# Designing a minibinder for a Ligilactobacillus helix-turn-helix protein

How can a small helical protein cover exposed nonpolar side chains while accommodating the polar and charged groups around them? That is the chemical problem at this site on the helix-turn-helix type 11 domain-containing protein from Ligilactobacillus. All structures and outcomes here are computed predictions, untested by experiment.

Target sequence: MTETINGIPTSKTLSDIFNVVCNSSLDNPVKTKQLILLTGLNERQLRDAINTLRFMYGVPIGAVRGTKKNGYYLINTQDALLETIAPIRSQAREELKLIRKLTTNFNEWKEVQQQ

Starting binder, 64 residues: SLENLLTPDDLAEIKRSIDNYLKILFKNNPDFSEEAKAEAIRRGKIVYRPFVRDYEREQAALAQ

Predicted starting complex, target first:
Amino acid sequence: MTETINGIPTSKTLSDIFNVVCNSSLDNPVKTKQLILLTGLNERQLRDAINTLRFMYGVPIGAVRGTKKNGYYLINTQDALLETIAPIRSQAREELKLIRKLTTNFNEWKEVQQQ
Amino acid sequence: SLENLLTPDDLAEIKRSIDNYLKILFKNNPDFSEEAKAEAIRRGKIVYRPFVRDYEREQAALAQ
């Protein structure tokens, strides 16, 4: 069974993931391991397939992150949406803080060297 | 191979999954306006359309 063609998930694989995720929710997510077993994808390929469904097919798929609770679900309430995006927003905020810090550090080092 | 291609049964299952999602969405959001419900239904069609296009491309390729 070919689950990808040239690194791109097949339409059949995308439909299989979609149908299983459609029956899930924040309170009852589909585990990442379950999707891997179902599709034969590795974790990277699964993430790519989920992102294809999100960006190319418009499916509102949330993700649960954690060592024992990794999984995906269909967002079907406003509360589920907020819980999905909150950690993403927090991570983005931390990355922006790093960008600012690196910029400041470089500029301060450059100023010392010019003295 | 032909086993990796979408079939009419696959399209029917996708449509049932979308319809079930919409049913659950409306149940969980009883305060949706008629406008919001109409938009959700339209979004279901937008999700369905790429799968139909994939199926049609695959059928056209088989006819070559």

The binder's first helix runs past target Lys12, Phe18 and Asn19 toward Leu74, Ile75 and Asn76. Its second helix faces target Ser11, Leu14, Phe18, Tyr57 and Val59, and its opening loop meets the target's N-terminus. Each mutant is compared with the parent sequence, meaning the best design so far.

## F51Y

The F51Y mutant comes out behind in the prediction and is discarded. Binder Phe51, in the second helix, rests against target Leu14, Ser15, Phe18 and Tyr57. Tyrosine adds a hydroxyl, which may be hard to accommodate in such nonpolar surroundings. The mutant cannot be placed reliably on the target, so its own contacts are unknown.

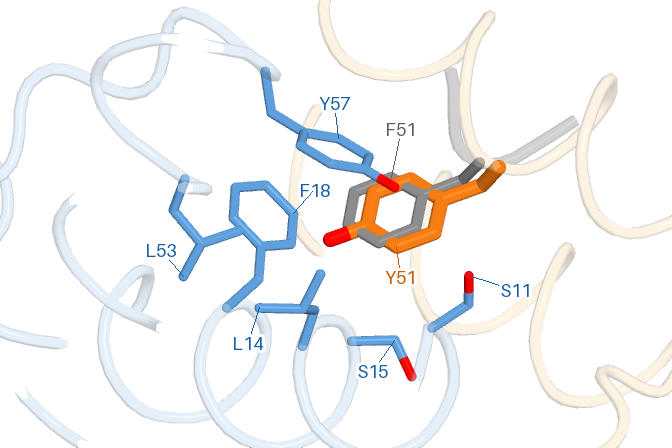
F51Y, with the old side chain in gray, the new one in orange, and target residues including Leu14, Phe18 and Tyr57 in blue. The close-ups each come from a single predicted structure, whose polar contacts are dashed; some don't hold up in repeat predictions, and the text doesn't count them.

## P50M

With P50M, the design comes out far ahead in the prediction and becomes the parent sequence. Both proline and methionine at this second-helix position lie against target Tyr57, while elsewhere binder Tyr21 gains a contact with target Ile75. Methionine's long, flexible side chain may cover the aromatic ring better. It also restores the backbone NH that proline lacks, which could steady the helix.

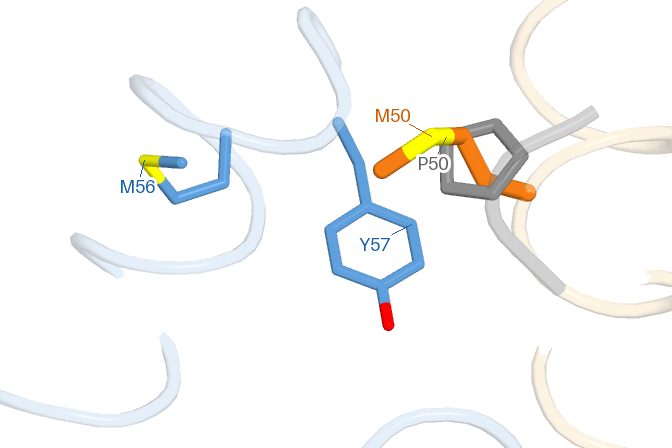
P50M beside target Met56 and Tyr57.

## N20R

N20R leaves the prediction about level, so the parent sequence stays. Binder Asn20, in the first helix, only grazes target Asn23, whereas the longer arginine forms a hydrogen bond to it. A polar bond at the edge of an interface competes with water, which may explain the lack of benefit.

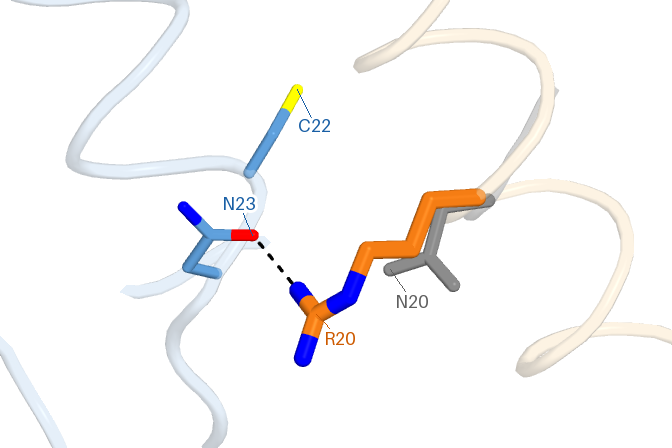
N20R with target Cys22 and Asn23.

## F51W

F51W falls far behind in the prediction and is dropped. Tryptophan retains phenylalanine's contacts with target Leu14, Ser15, Phe18 and Tyr57, and also reaches Leu53. However, binder Val47 loses touch with target Phe18 and Val59. The larger ring system plausibly wedges the neighbouring helical turn away from the surface, so an extra contact need not mean a better fit.

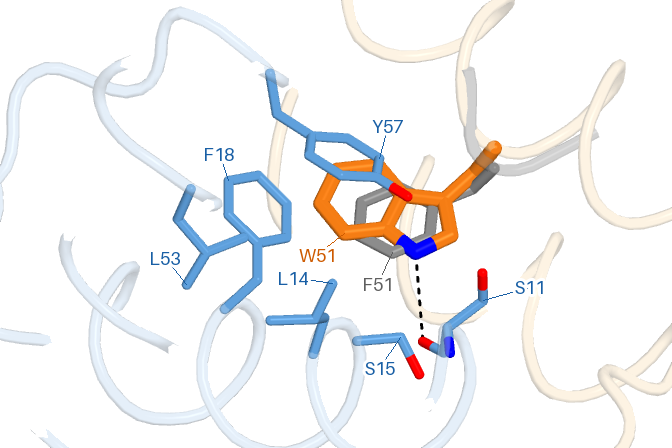
F51W among target Leu14, Ser15, Phe18, Leu53 and Tyr57.

## N4D and Y21S

Together, N4D and Y21S come out behind in the prediction, and neither is kept. In the binder's opening loop, Asp4 preserves a hydrogen bond to the backbone of target Thr2 and adds one to its side chain. In the first helix, binder Tyr21 lies across target Leu74, Ile75 and Asn76 and bonds to the Ile75 backbone, but serine merely brushes target Cys22 and Leu74. Binder Ile24 and Asn28 also lose their contacts with target Asn76. Removing the ring is the likelier cause, though the pair does not isolate it.

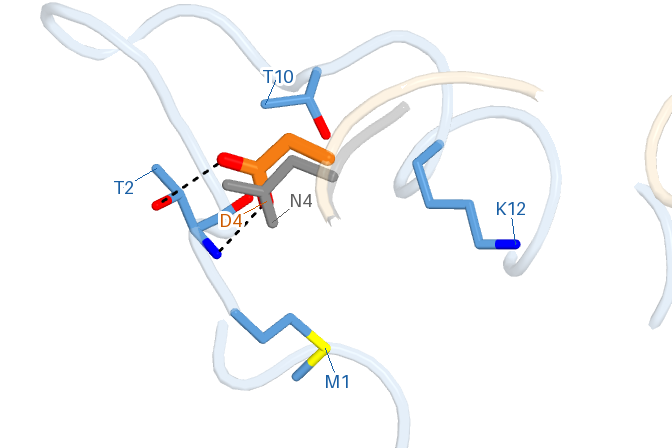
N4D with target Met1, Thr2, Thr10 and Lys12.

## N4D and S17N

Pairing N4D with S17N gives roughly a tie in the prediction, and the parent sequence stands. Binder Asp4 again adds a hydrogen bond to target Thr2, and here also touches Met1. In the first helix, binder Asn17 does what serine does, bonding to target Asn19 and resting on Cys22. Since N4D is tolerated here, suspicion for the preceding setback falls more firmly on Y21S.

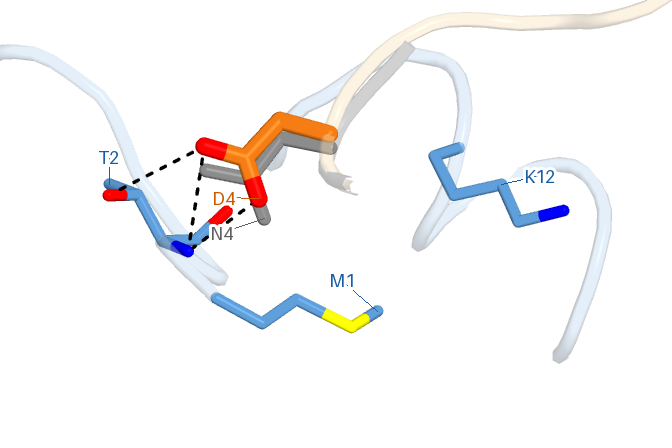
N4D near target Met1, Thr2 and Lys12.

## L5Y

The L5Y mutant runs about even in the prediction and is not adopted. At this loop position, leucine and tyrosine both make only glancing contact with target Lys12, so the ring probably has little surface to bury. Binder Asn4 picks up a contact with target Thr10, without evident benefit.

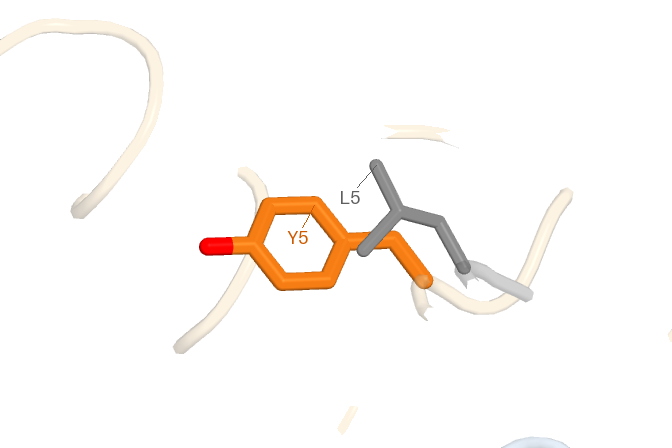
L5Y, with no target residue near enough to be drawn.

## F51E

F51E puts the design far behind in the prediction, and the binder keeps Phe51. No trustworthy arrangement of the mutant complex emerges. A likely reason is that a carboxylate taking the ring's place among target Leu14, Phe18 and Tyr57 would have to shed water with no positive partner to compensate.

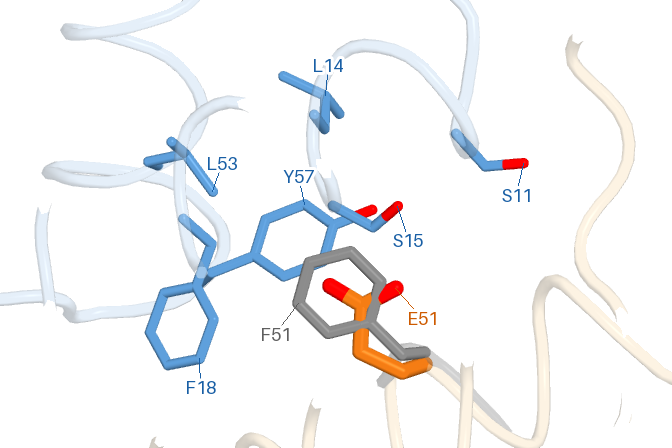
F51E laid onto the parent's pose, with target Leu14, Phe18, Leu53 and Tyr57.

## V47I

V47I comes out neither clearly ahead nor behind in the prediction, so valine stays. Both branched side chains reach from the second helix to target Phe18 and Val59, although binder Tyr21 loses its packing against target Ile75 in the mutant. The site appears to accept an extra carbon without rewarding it.

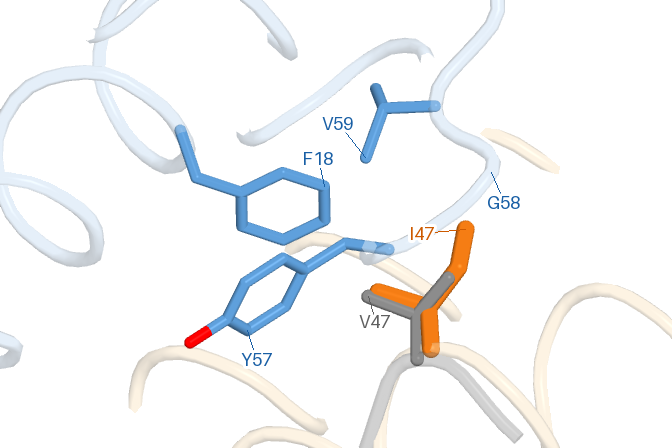
V47I facing target Phe18, Tyr57, Gly58 and Val59.

## L2E and P8L

The prediction is essentially unchanged by L2E and P8L, and neither is carried forward. Binder positions 2, in the loop, and 8, early in the first helix, have no consistent target partner before or after. Elsewhere, binder Ser17 gains packing against target Asn19 while binder Ile24 loses it against target Asn76. Replacing a helical proline is apparently no guarantee of progress.

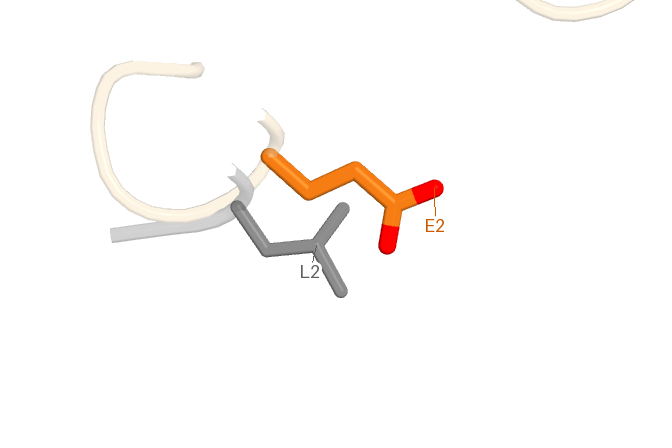
L2E, with no target residue within drawing distance.

## E13D

E13D finishes about level in the prediction and is set aside. Binder Glu13, in the first helix, leans on target Asn19, which the shorter aspartate scarcely reaches. Binder Asp54 meanwhile gains a hydrogen bond to target Ser11. With the negative charge preserved, close contact from position 13 seems dispensable.

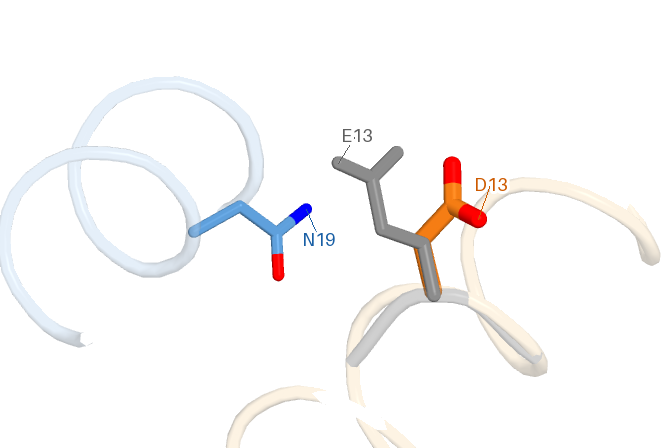
E13D next to target Asn19.

## D10L and F51K

The mutant carrying D10L and F51K comes out far behind in the prediction and is rejected. It has no dependable placement on the target. One change removes the salt bridge from binder Asp10, in the first helix, to target Lys12. The other puts a charge where binder Phe51 meets target Leu14, Phe18 and Tyr57. Either could hurt, although the resemblance to F51E suggests that this patch disfavors charge of either sign.

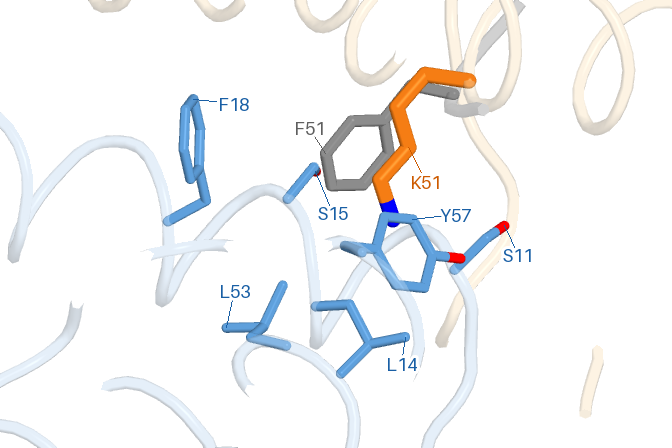
F51K overlaid on the parent's pose, among target Leu14, Ser15, Phe18 and Tyr57.

## L6N

L6N lands behind in the prediction, so leucine is retained. Binder Leu6, in the opening loop, sits against target Ser11. Asparagine instead forms hydrogen bonds to target Ser15 and to both the backbone and side chain of Ser11, and touches Lys12. These added contacts do not explain the setback. Perhaps they only replace bonds to water, while the benefit of burying leucine is lost.

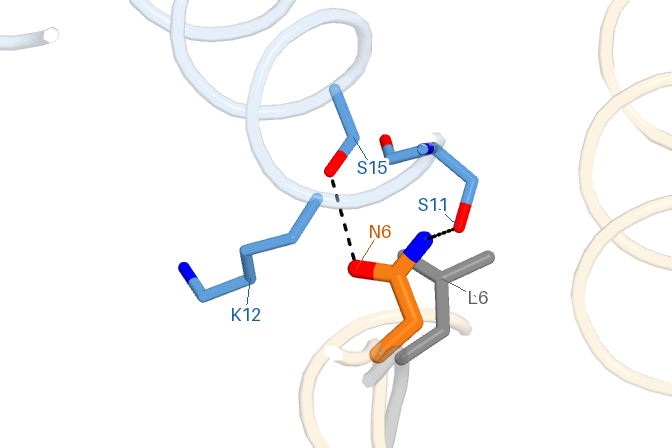
L6N with target Ser11, Lys12 and Ser15.

## E13K and S17N

Combining E13K with S17N brings the design out ahead in the prediction, and both join P50M in the parent sequence. Binder Lys13 has less contact with target Asn19 than glutamate does, and binder Asn17 keeps serine's links to target Asn19 and Cys22.

Elsewhere, binder Leu6 gains contact with target Lys12, and binder Asp54 takes over from Glu58 in bonding to target Ser11. Less favorably, binder Ile14 loses contact with target Ser15, and binder Asp10 approaches the similarly charged target Asp16. These mixed shifts offer no clear explanation. The charge reversal might suit the region around target Asp16, but neither change is tested alone.

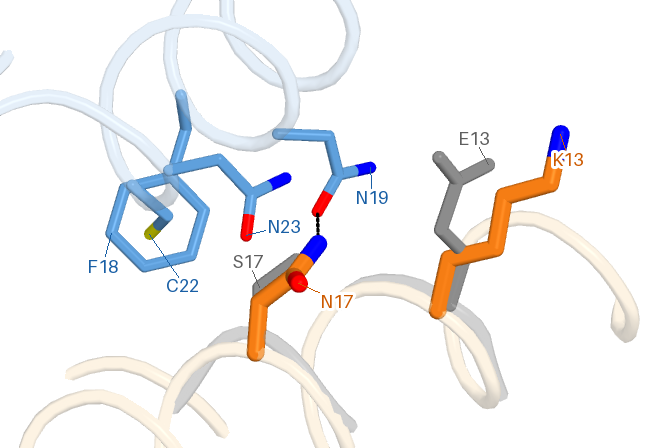
S17N and E13K alongside target Phe18, Asn19, Cys22 and Asn23.

## D10L and F51L

With D10L and F51L, the mutant trails the new parent sequence in the prediction and is not kept. Binder Leu10 still touches target Lys12 and avoids repulsion from Asp16, but gives up the salt bridge. Binder Leu51 keeps target Leu14 and Tyr57 and makes a backbone hydrogen bond to Ser11, yet loses Ser15 and Phe18.

Binder Lys13, Ile14 and Asn17 gain contacts, while binder Asn28 loses its bond to target Asn76 and binder Asp54 parts from target Ser11. Leucine may underfill the space at position 51, though its effect cannot be separated from that of D10L.

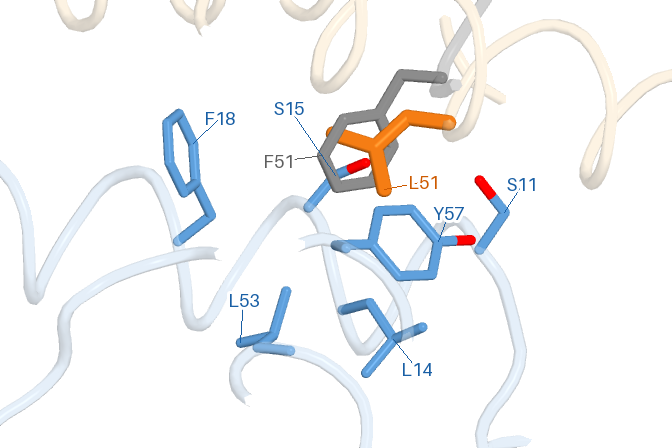
F51L surrounded by target Ser11, Leu14, Ser15, Phe18 and Tyr57.

## N20R on the Lys13, Asn17 parent

In this background, N20R is about even in the prediction and is left out. Binder Asn20 has no persistent target contact, and arginine once more bonds to target Asn23. The same result in two backgrounds suggests that this bond contributes little.

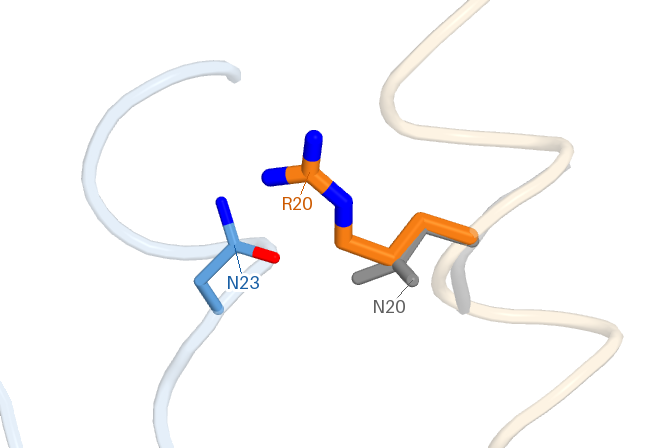
N20R beside target Asn23.

## The design with E13K, S17N and P50M

The best design overall carries E13K, S17N and P50M. It comes out far ahead of the start in the prediction, with a confidently modelled interface in which binder Met50 touches both Met56 and Tyr57 of the target.

Final sequence: SLENLLTPDDLAKIKRNIDNYLKILFKNNPDFSEEAKAEAIRRGKIVYRMFVRDYEREQAALAQ

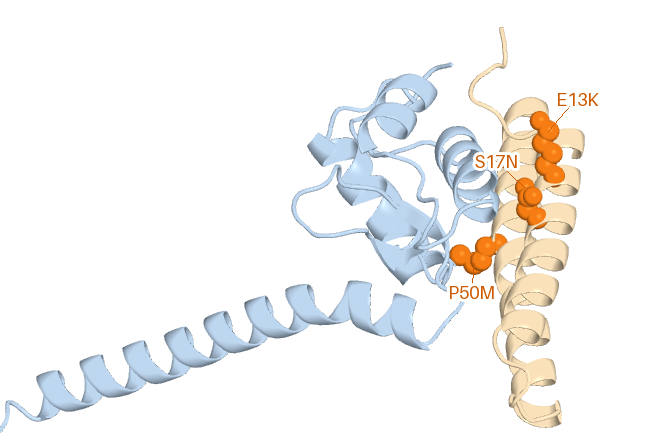
The whole final complex, with the target in pale blue, the binder in pale orange, and the side chains changed by E13K, S17N and P50M as orange spheres.

## What this target wants from a binder

The predictions favor a closely fitted nonpolar surface over target Leu14, Phe18, Met56, Tyr57 and Val59. On the binder, that means phenylalanine at 51, methionine rather than proline at 50, and valine or isoleucine at 47. Position 51 appears to need both the size and the nonpolar character of phenylalanine, since every mutant with a larger, smaller, hydroxylated or charged side chain there falls behind.

Around this core, the predictions favor binder Leu6 near target Ser11 and, on the evidence of paired changes, binder Tyr21 against target Leu74 to Asn76. Binder Lys13 and Asn17 are favored together. Binder Asp10 retains its salt bridge to target Lys12, though its separate value is unknown.

The changes to avoid are those that crowd or charge the nonpolar patch, or that trade well-packed side chains for small polar ones. Extra hydrogen bonds at the rim and substitutions at positions remote from the target bring little predicted benefit.